A minibinder for a Phyllobacterium TY-Chap domain

The binder covers a stretch of beta sheet and neighbouring loops, rich in aromatic side chains, on a TY-Chap N-terminal domain-containing protein from Phyllobacterium. None of the binders has been made or assayed; all structures and binding effects are predictions.

Target: MRFYRIALFVSIMATSGGFSVCHATDRAAPTDLAIFIERYRCPVIARLATIHSNAGQETELDRYLILSTGHSQRYVQCRFIDNDKRMLCEASSGFFGPKEGEAGHYRMRSEGIEALARLGFSTDGSQGNYQTIVDGLQPSTYAKVAELLLSALFDGHGLSAESQIMINMARDHERKIEDCSNLPSG

Starting binder, the initial lead: MKKVFVPQQLLGEQRIMMTLEEVEEKLEELKEELEDSDDDDEEYREELEEAIIFLERVIEYVKSN

Predicted complex (target, then binder):
């Protein structure tokens, strides 16, 4: 029952002992968010590249990307707009699901809403889902955009490093998806 | 004409941006499927009911905005 106290003292003692005490923190362990992004960034980048490379062959109805979970009210989705120069991205708010008091009702927690605000999403509930415009879509920015979308899903909907998600684009099964290893690092 | 996203897992992967008319047609299809579904297939019926709620909310949203 008392082993917890011993573990705490070991952690504290690593900081005593003079001016040369250093935290082994120059290369701190990755955060849960960083682990999640590393797992899924390549699938997102590849699909951004695939959609963008096919712009002249598709209508706007064919140019979208979805990051989804097993819960129907927890997703981030984007459509390409303005001749593929931008994306309109939405993080689900629960607006389109069961209402308060109904079975299956879901509402994003205040911490998630605050995270979306820090990522640049509108958090005005009168618009349904939370929204942002993503500018400057090009090969050199795909990684940054993937990080934004994955961060929005992760922090908005309270995921963990072990969370499983699906990443899909229009006609996902029909297209040859770009290889992430062949894309410019930027 | 407004276009709306519908989550892939509710409608499959073939098309998720729809016109309002397409959403209304899909809603009627789902209602018919719910009426025709086996009462004992509770999981499938719940999926249909959730999709119906979603599409009804989309229609309400589009007509209000």
């Amino acid at each position: 029952m008392r082993f917890y106290r011993i573990a705490l003292f070991v952690s504290i003692m690593a900081t005593s002992g003079g001016f040369s005490v250093c935290h082994a923190t120059d290369r701190a362990a990755p955060t849960d968010l960083a682990i999640f992004i590393e797992r899924y960034r390549c699938p997102v980048i590849a699909r951004l590249a695939t959609i963008h490379s096919n712009a002249g062959q598709e209508t706007e109805l064919d140019r979208y990307l979805i990051l989804s979970t097993g819960h129907s009210q927890r997703y981030v989705q984007c459509r390409f707009i303005d001749n593929d120069k931008r994306m309109l991205c939405e993080a689900s708010s629960g607006f389109f699901g069961p209402k308060e008091g109904e079975a299956g009702h879901y509402r994003m927690r205040s911490e998630g809403i605050e995270a979306l605000a820090r990522l640049g999403f509108s958090t005005d509930g009168s618009q349904g889902n939370y929204q942002t415009i993503v500018d400057g879509l090009q090969p050199s920015t795909y990684a940054k955009v993937a990080e934004l979308l994955l961060s929005a899903l992760f922090d908005g909907h309270g995921l963990s490093a072990e969370s499983q998600i699906m990443i899909n684009m229009a006609r996902d099964h029909e297209r040859k998806i770009e290889d992430c290893s062949n894309l410019p690092s930027g | 004409m407004k276009k709306v996203f519908v989550p892939q897992q509710l409608l499959g992967e073939q098309r998720i941006m729809m016109t309002l008319e397409e959403v209304e047609e899909k809603l009627e299809e789902l209602k018919e499927e719910l009426e025709d579904s086996d009462d004992d297939d509770e999981e499938y019926r719940e999926e249909l009911e959730e999709a119906i709620i979603f599409l009804e909310r989309v229609i309400e949203y589009v007509k209000s905005n």

For this binder, p.Arg57Met is predicted to hinder binding severely. Arg57, on the binder's second helix, packs against target Phe96 and Lys99 and hydrogen-bonds to the backbone at Phe95 and Gly97. Methionine cannot donate those bonds, which may explain why no reliable complex emerges.

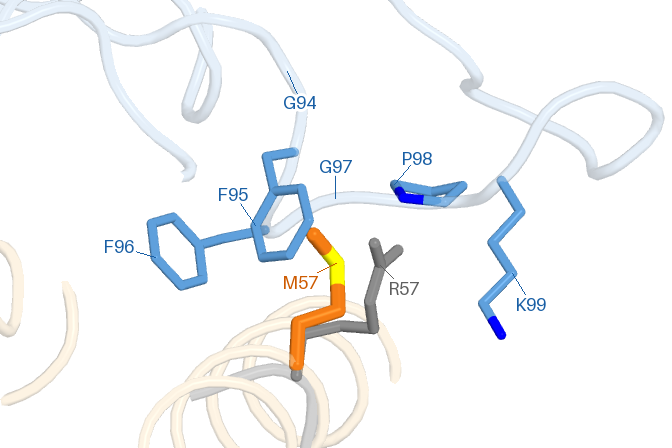
p.Arg57Met overlaid on the earlier pose near target Phe95 to Lys99, with the old side chain gray, the new orange and target residues blue. Dashes in these pictures mark polar contacts in a single prediction; some don't hold up in repeat predictions, and the text doesn't count them.

In a word, the prediction for p.Lys3His/p.Met17Ile/p.Arg57Gln/p.Asn65Ser is worse. The binder's placement becomes uncertain. Losing Lys3's salt bridge to target Glu60 or the charge of Arg57 could contribute, but neither is isolated.

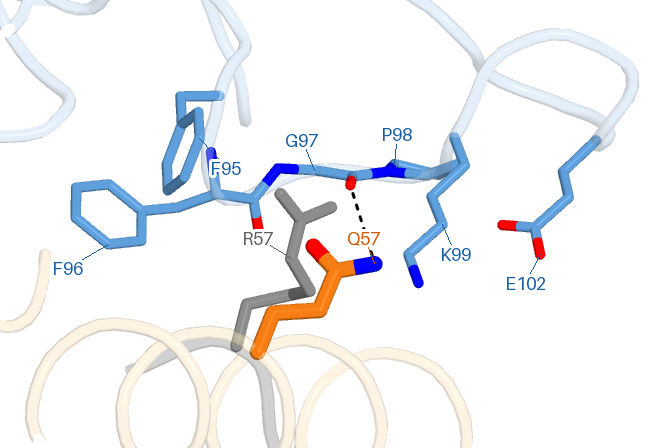
p.Arg57Gln near target Phe96, Gly97 and Lys99.

The next step, p.Phe5Met/p.Gln14Asn, is likely an improvement and becomes the current lead. On the binder's first strand, Met5 gives up phenylalanine's packing on target Tyr64 and Cys78 but reaches Leu88 and Glu90 and forms a backbone hydrogen bond to Gln77. Its flexibility may suit this sheet, although the loop mutation to Asn14 shares the step. The pose shifts, and binder Glu60 pairs with target Lys99.

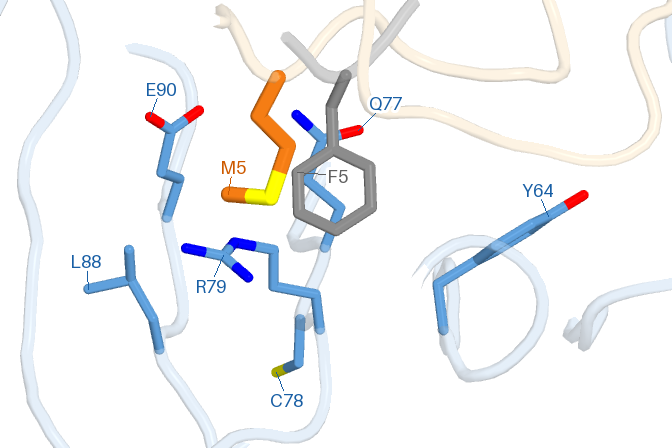
p.Phe5Met among target Gln77, Arg79, Leu88 and Glu90.

Our model suggests that p.Gln8Pro greatly enhances recognition of the target, and it is carried forward. Both side chains pack on target Tyr64, while binder Gln9 gains contact with target Asn168. So small a change in contacts explains little; proline may stiffen the loop in a useful shape.

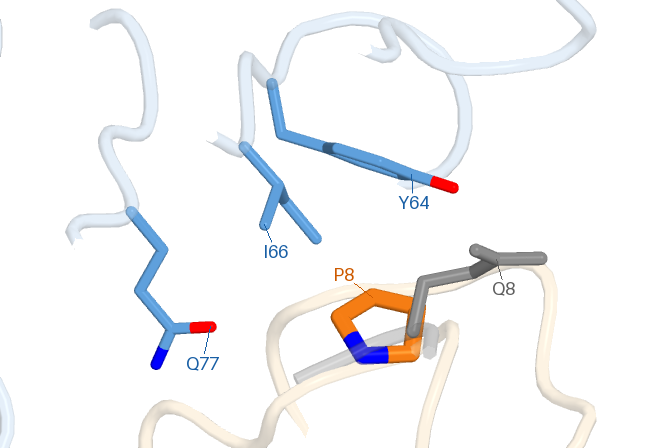
p.Gln8Pro beside target Tyr64, Ile66 and Gln77.

Per the model, binding after p.Met5His/p.Ile53Ala/p.Phe54Ile/p.Arg57Glu moves sharply downward from the current lead. No dependable pose remains. The step alters the binder's strand contact, trims helix side chains lying on target Phe96 to Pro98, and reverses the charge at position 57, so the cause is unresolved.

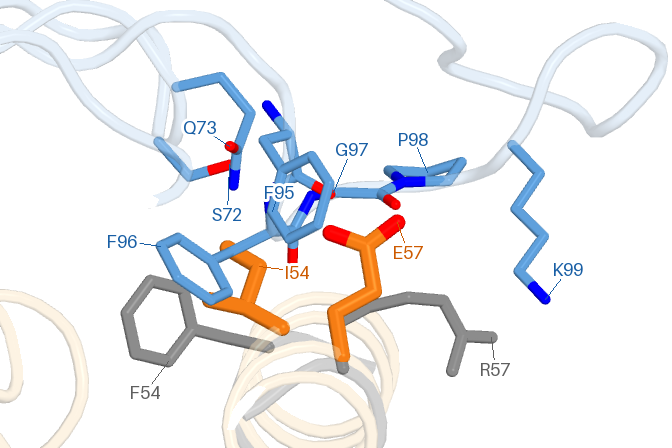
p.Arg57Glu and p.Phe54Ile overlaid on the earlier pose near target Phe96 to Lys99.

For this binder, p.Val6Leu/p.Gln9Tyr/p.Ile16Asp/p.Phe54Gly is expected to hinder binding greatly. In a shifted pose, binder Tyr9 leaves target Ile66 and Asn168 for Ser72 and Gln73. Binder Asp16 loses isoleucine's packing on target Tyr64, Gln77 and Arg79, and Gly54 hardly reaches target Phe96. Lost nonpolar coverage plausibly outweighs the new hydrogen bonds.

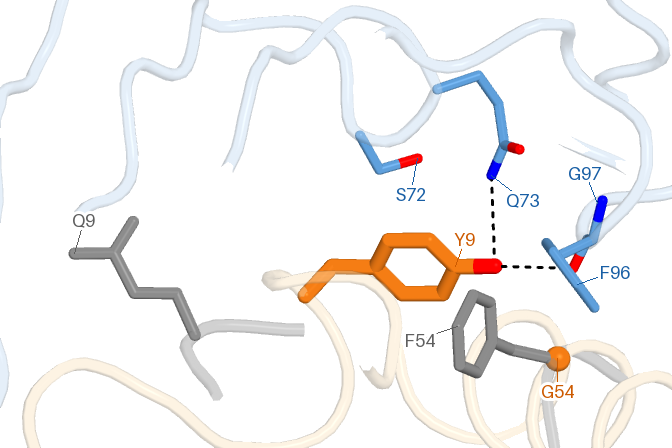
p.Gln9Tyr and p.Phe54Gly near target Ser72, Gln73 and Phe96, with the old binder overlaid on the new pose.

The computed verdict on p.Met5Arg/p.Arg57Met/p.Glu60Val/p.Tyr61Thr is much worse. The complex cannot be placed reliably. Binder Arg5 would put positive charge beside target Arg79, while the helix loses an aromatic ring and its salt bridge to target Lys99. The step also includes p.Arg57Met, which is damaging alone.

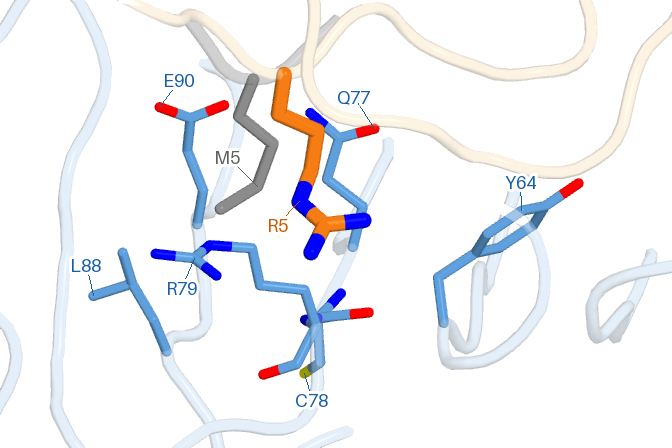
p.Met5Arg overlaid on the earlier pose near target Gln77, Arg79 and Glu90.

p.Lys3Ile/p.Met17Val/p.Glu33Met/p.Tyr61Phe is likely an improvement, and all four mutations enter the current lead. Binder Ile3 packs on target Glu60 and Leu61, where lysine had no lasting contact, and Val17 adds target Leu61 and Tyr64 to its Arg79 contact. Both are beta-branched residues suited to strands. Binder Phe61 loses a hydrogen bond to the target's Ser126 backbone but stays on Phe95, Phe96 and Gln127. Binder Met33 lies outside the interface. Better nonpolar packing may underlie the shared gain.

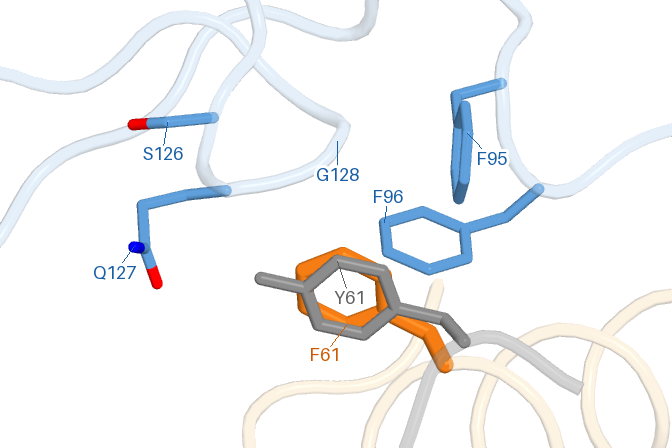
p.Tyr61Phe beside target Phe95, Phe96, Ser126 and Gln127.

Our model suggests that p.Phe54Thr/p.Arg57Lys leaves recognition about the same, so the current lead stands. Binder Thr54 trades broad packing for a hydrogen bond to the target's Phe96 backbone. Binder Lys57 still contacts target Phe96 and bonds to Gly97, though the salt bridge arginine now makes with Glu102 is lost. The polar contacts may offset the reduced packing.

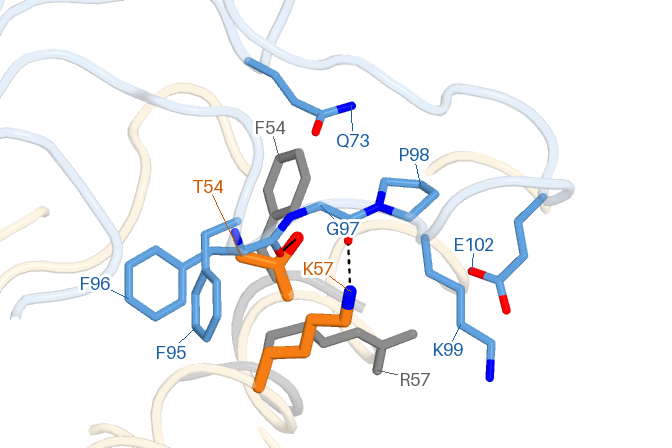
p.Arg57Lys and p.Phe54Thr near target Phe96, Gly97 and Glu102.

Predicted binding after p.Pro8Leu/p.Ile16Gln/p.Glu22Phe/p.Glu50Val falls far below that of the current lead. Binder Leu8 loses proline's packing on target Ile66, Tyr75 and Gln77, and Val50 cannot retain glutamate's hydrogen bond to target Ser72. The pose shifts, and new bonds from binder Gln16 to target Tyr64 apparently do not compensate.

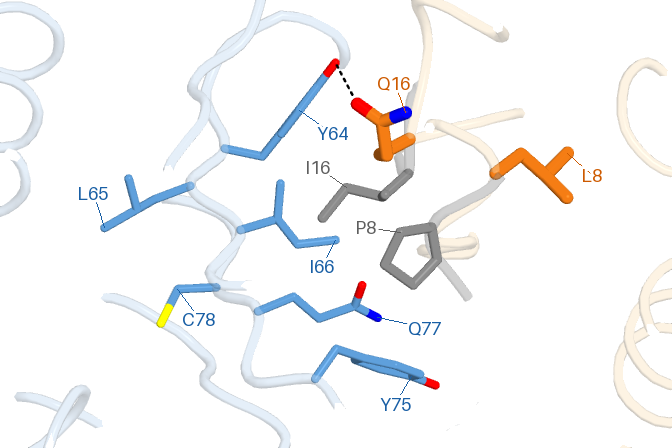
p.Ile16Gln and p.Pro8Leu near target Tyr64, Ile66 and Tyr75.

For this binder, p.Asn14Lys/p.Ile16Gly/p.Asp36Asn/p.Phe54Ile is predicted to be roughly binding-neutral and is not retained. Binder Gly16 sheds most of its packing, and Ile54 keeps only target Phe96. Binder Lys14 preserves the backbone bond to target Tyr64 and reaches Met166 and Asn168, which, with new hydrogen bonds from binder Gln9, may balance the losses.

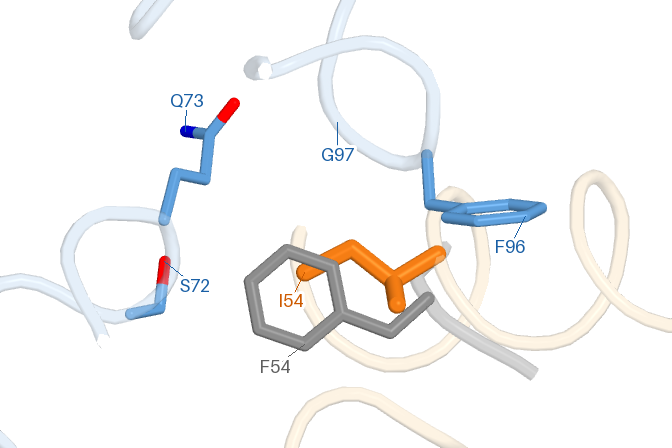
p.Phe54Ile near target Ser72, Gln73 and Phe96.

In short, p.Pro7Trp/p.Pro8Phe is modelled as much worse. Binder Trp7 leaves target Phe96 and spreads over Ile66, Ser68, Ser72 and Tyr75, while Phe8 makes no lasting contact. The backbone bond from binder Val6 to target Gln77 disappears, suggesting that the prolines hold this loop in register.

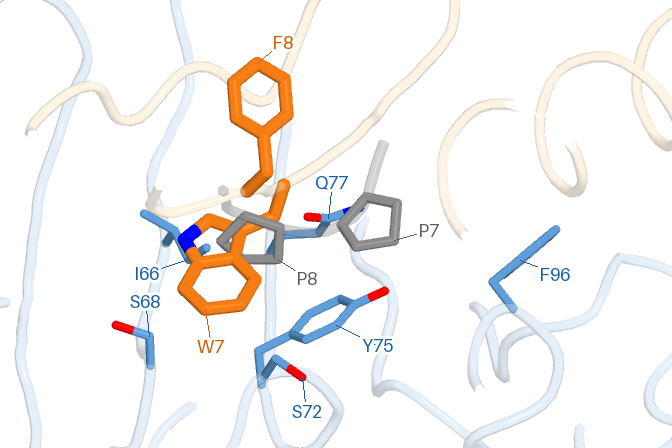
p.Pro7Trp and p.Pro8Phe near target Ile66, Tyr75 and Phe96.

p.Pro7Ala/p.Leu10Lys/p.Asn14Met/p.Glu50Ala is likely a major setback. Binder Ala7 keeps target Tyr75 but loses Phe96. Binder Met14 and Ala50 forfeit hydrogen bonds to target Tyr64 and Ser72, respectively. These losses may add up, and no single mutation can be blamed.

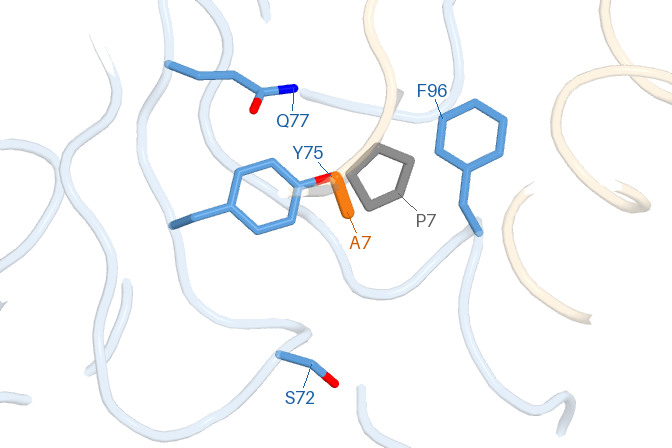
p.Pro7Ala near target Tyr75 and Phe96.

Our model suggests that p.Met18Tyr strongly hinders recognition of the target. Either side chain, on the binder's second strand, only grazes target Leu61. Elsewhere, binder Phe54 loses target Ser72 and binder Ile3 gains target Arg79. These minor changes do not explain the drop.

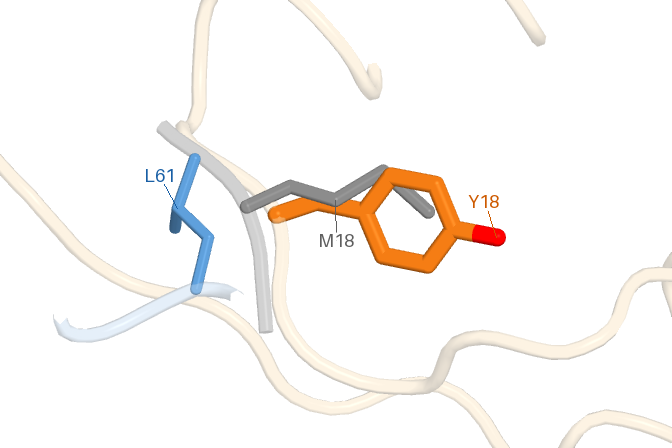
p.Met18Tyr near target Leu61.

Per the model, binding after p.Arg57Lys alone moves neither up nor down appreciably, and the current lead is kept. Lysine retains only the packing on target Phe96, without the Gly97 hydrogen bond or Glu102 salt bridge. A long, positive side chain may therefore matter more here than either specific bond.

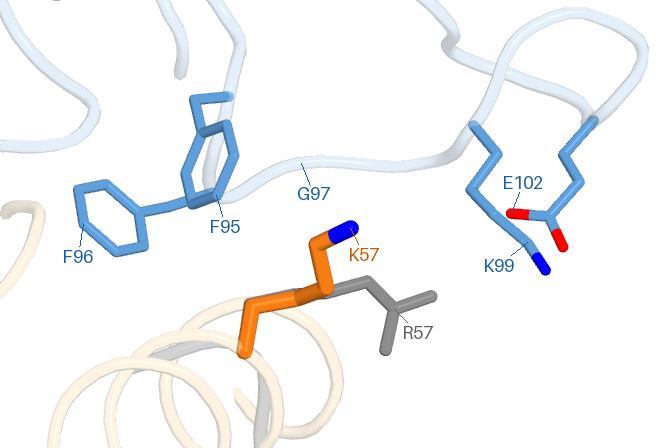
p.Arg57Lys near target Phe96, Gly97 and Glu102.

The best design overall carries p.Lys3Ile/p.Phe5Met/p.Gln8Pro/p.Gln14Asn/p.Met17Val/p.Glu33Met/p.Tyr61Phe and is predicted to bind far better than the starting binder, with a confidently modelled interface.

Final binder: MKIVMVPPQLLGENRIVMTLEEVEEKLEELKEMLEDSDDDDEEYREELEEAIIFLERVIEFVKSN

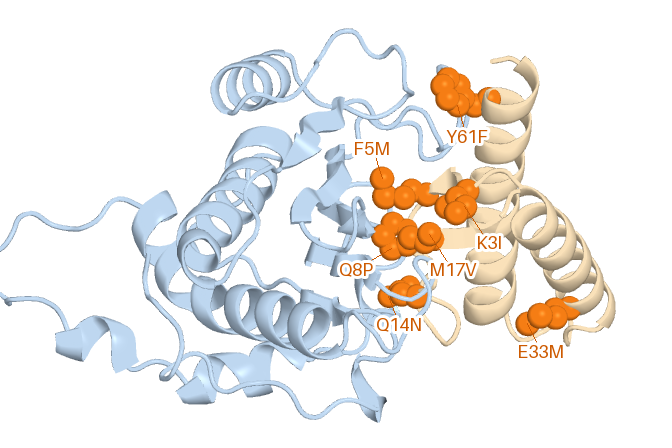
The final complex, with the target pale blue, the binder pale orange and side chains that differ from the start as orange spheres.

Against this target's sheet and its adjoining loop, the predictions favor nonpolar binder side chains: Ile3 and Val17 around target Leu61, and Met5 over target Arg79 and Leu88, although each arrives with other mutations. The clearest single gain is binder Pro8, which lies with Pro7 against target Tyr75, near backbone bonds from binder positions 6 and 14 to target Gln77 and Tyr64. Around target Phe96, they favor a helix presenting arginine or lysine at position 57, with Val58 and an aromatic ring at 61, and with Glu50 reaching target Ser72. Binder positions 16 and 54 tolerate smaller residues in some combinations. The predictions argue against replacing the loop prolines, removing the positive charge at 57, or placing tyrosine at 18.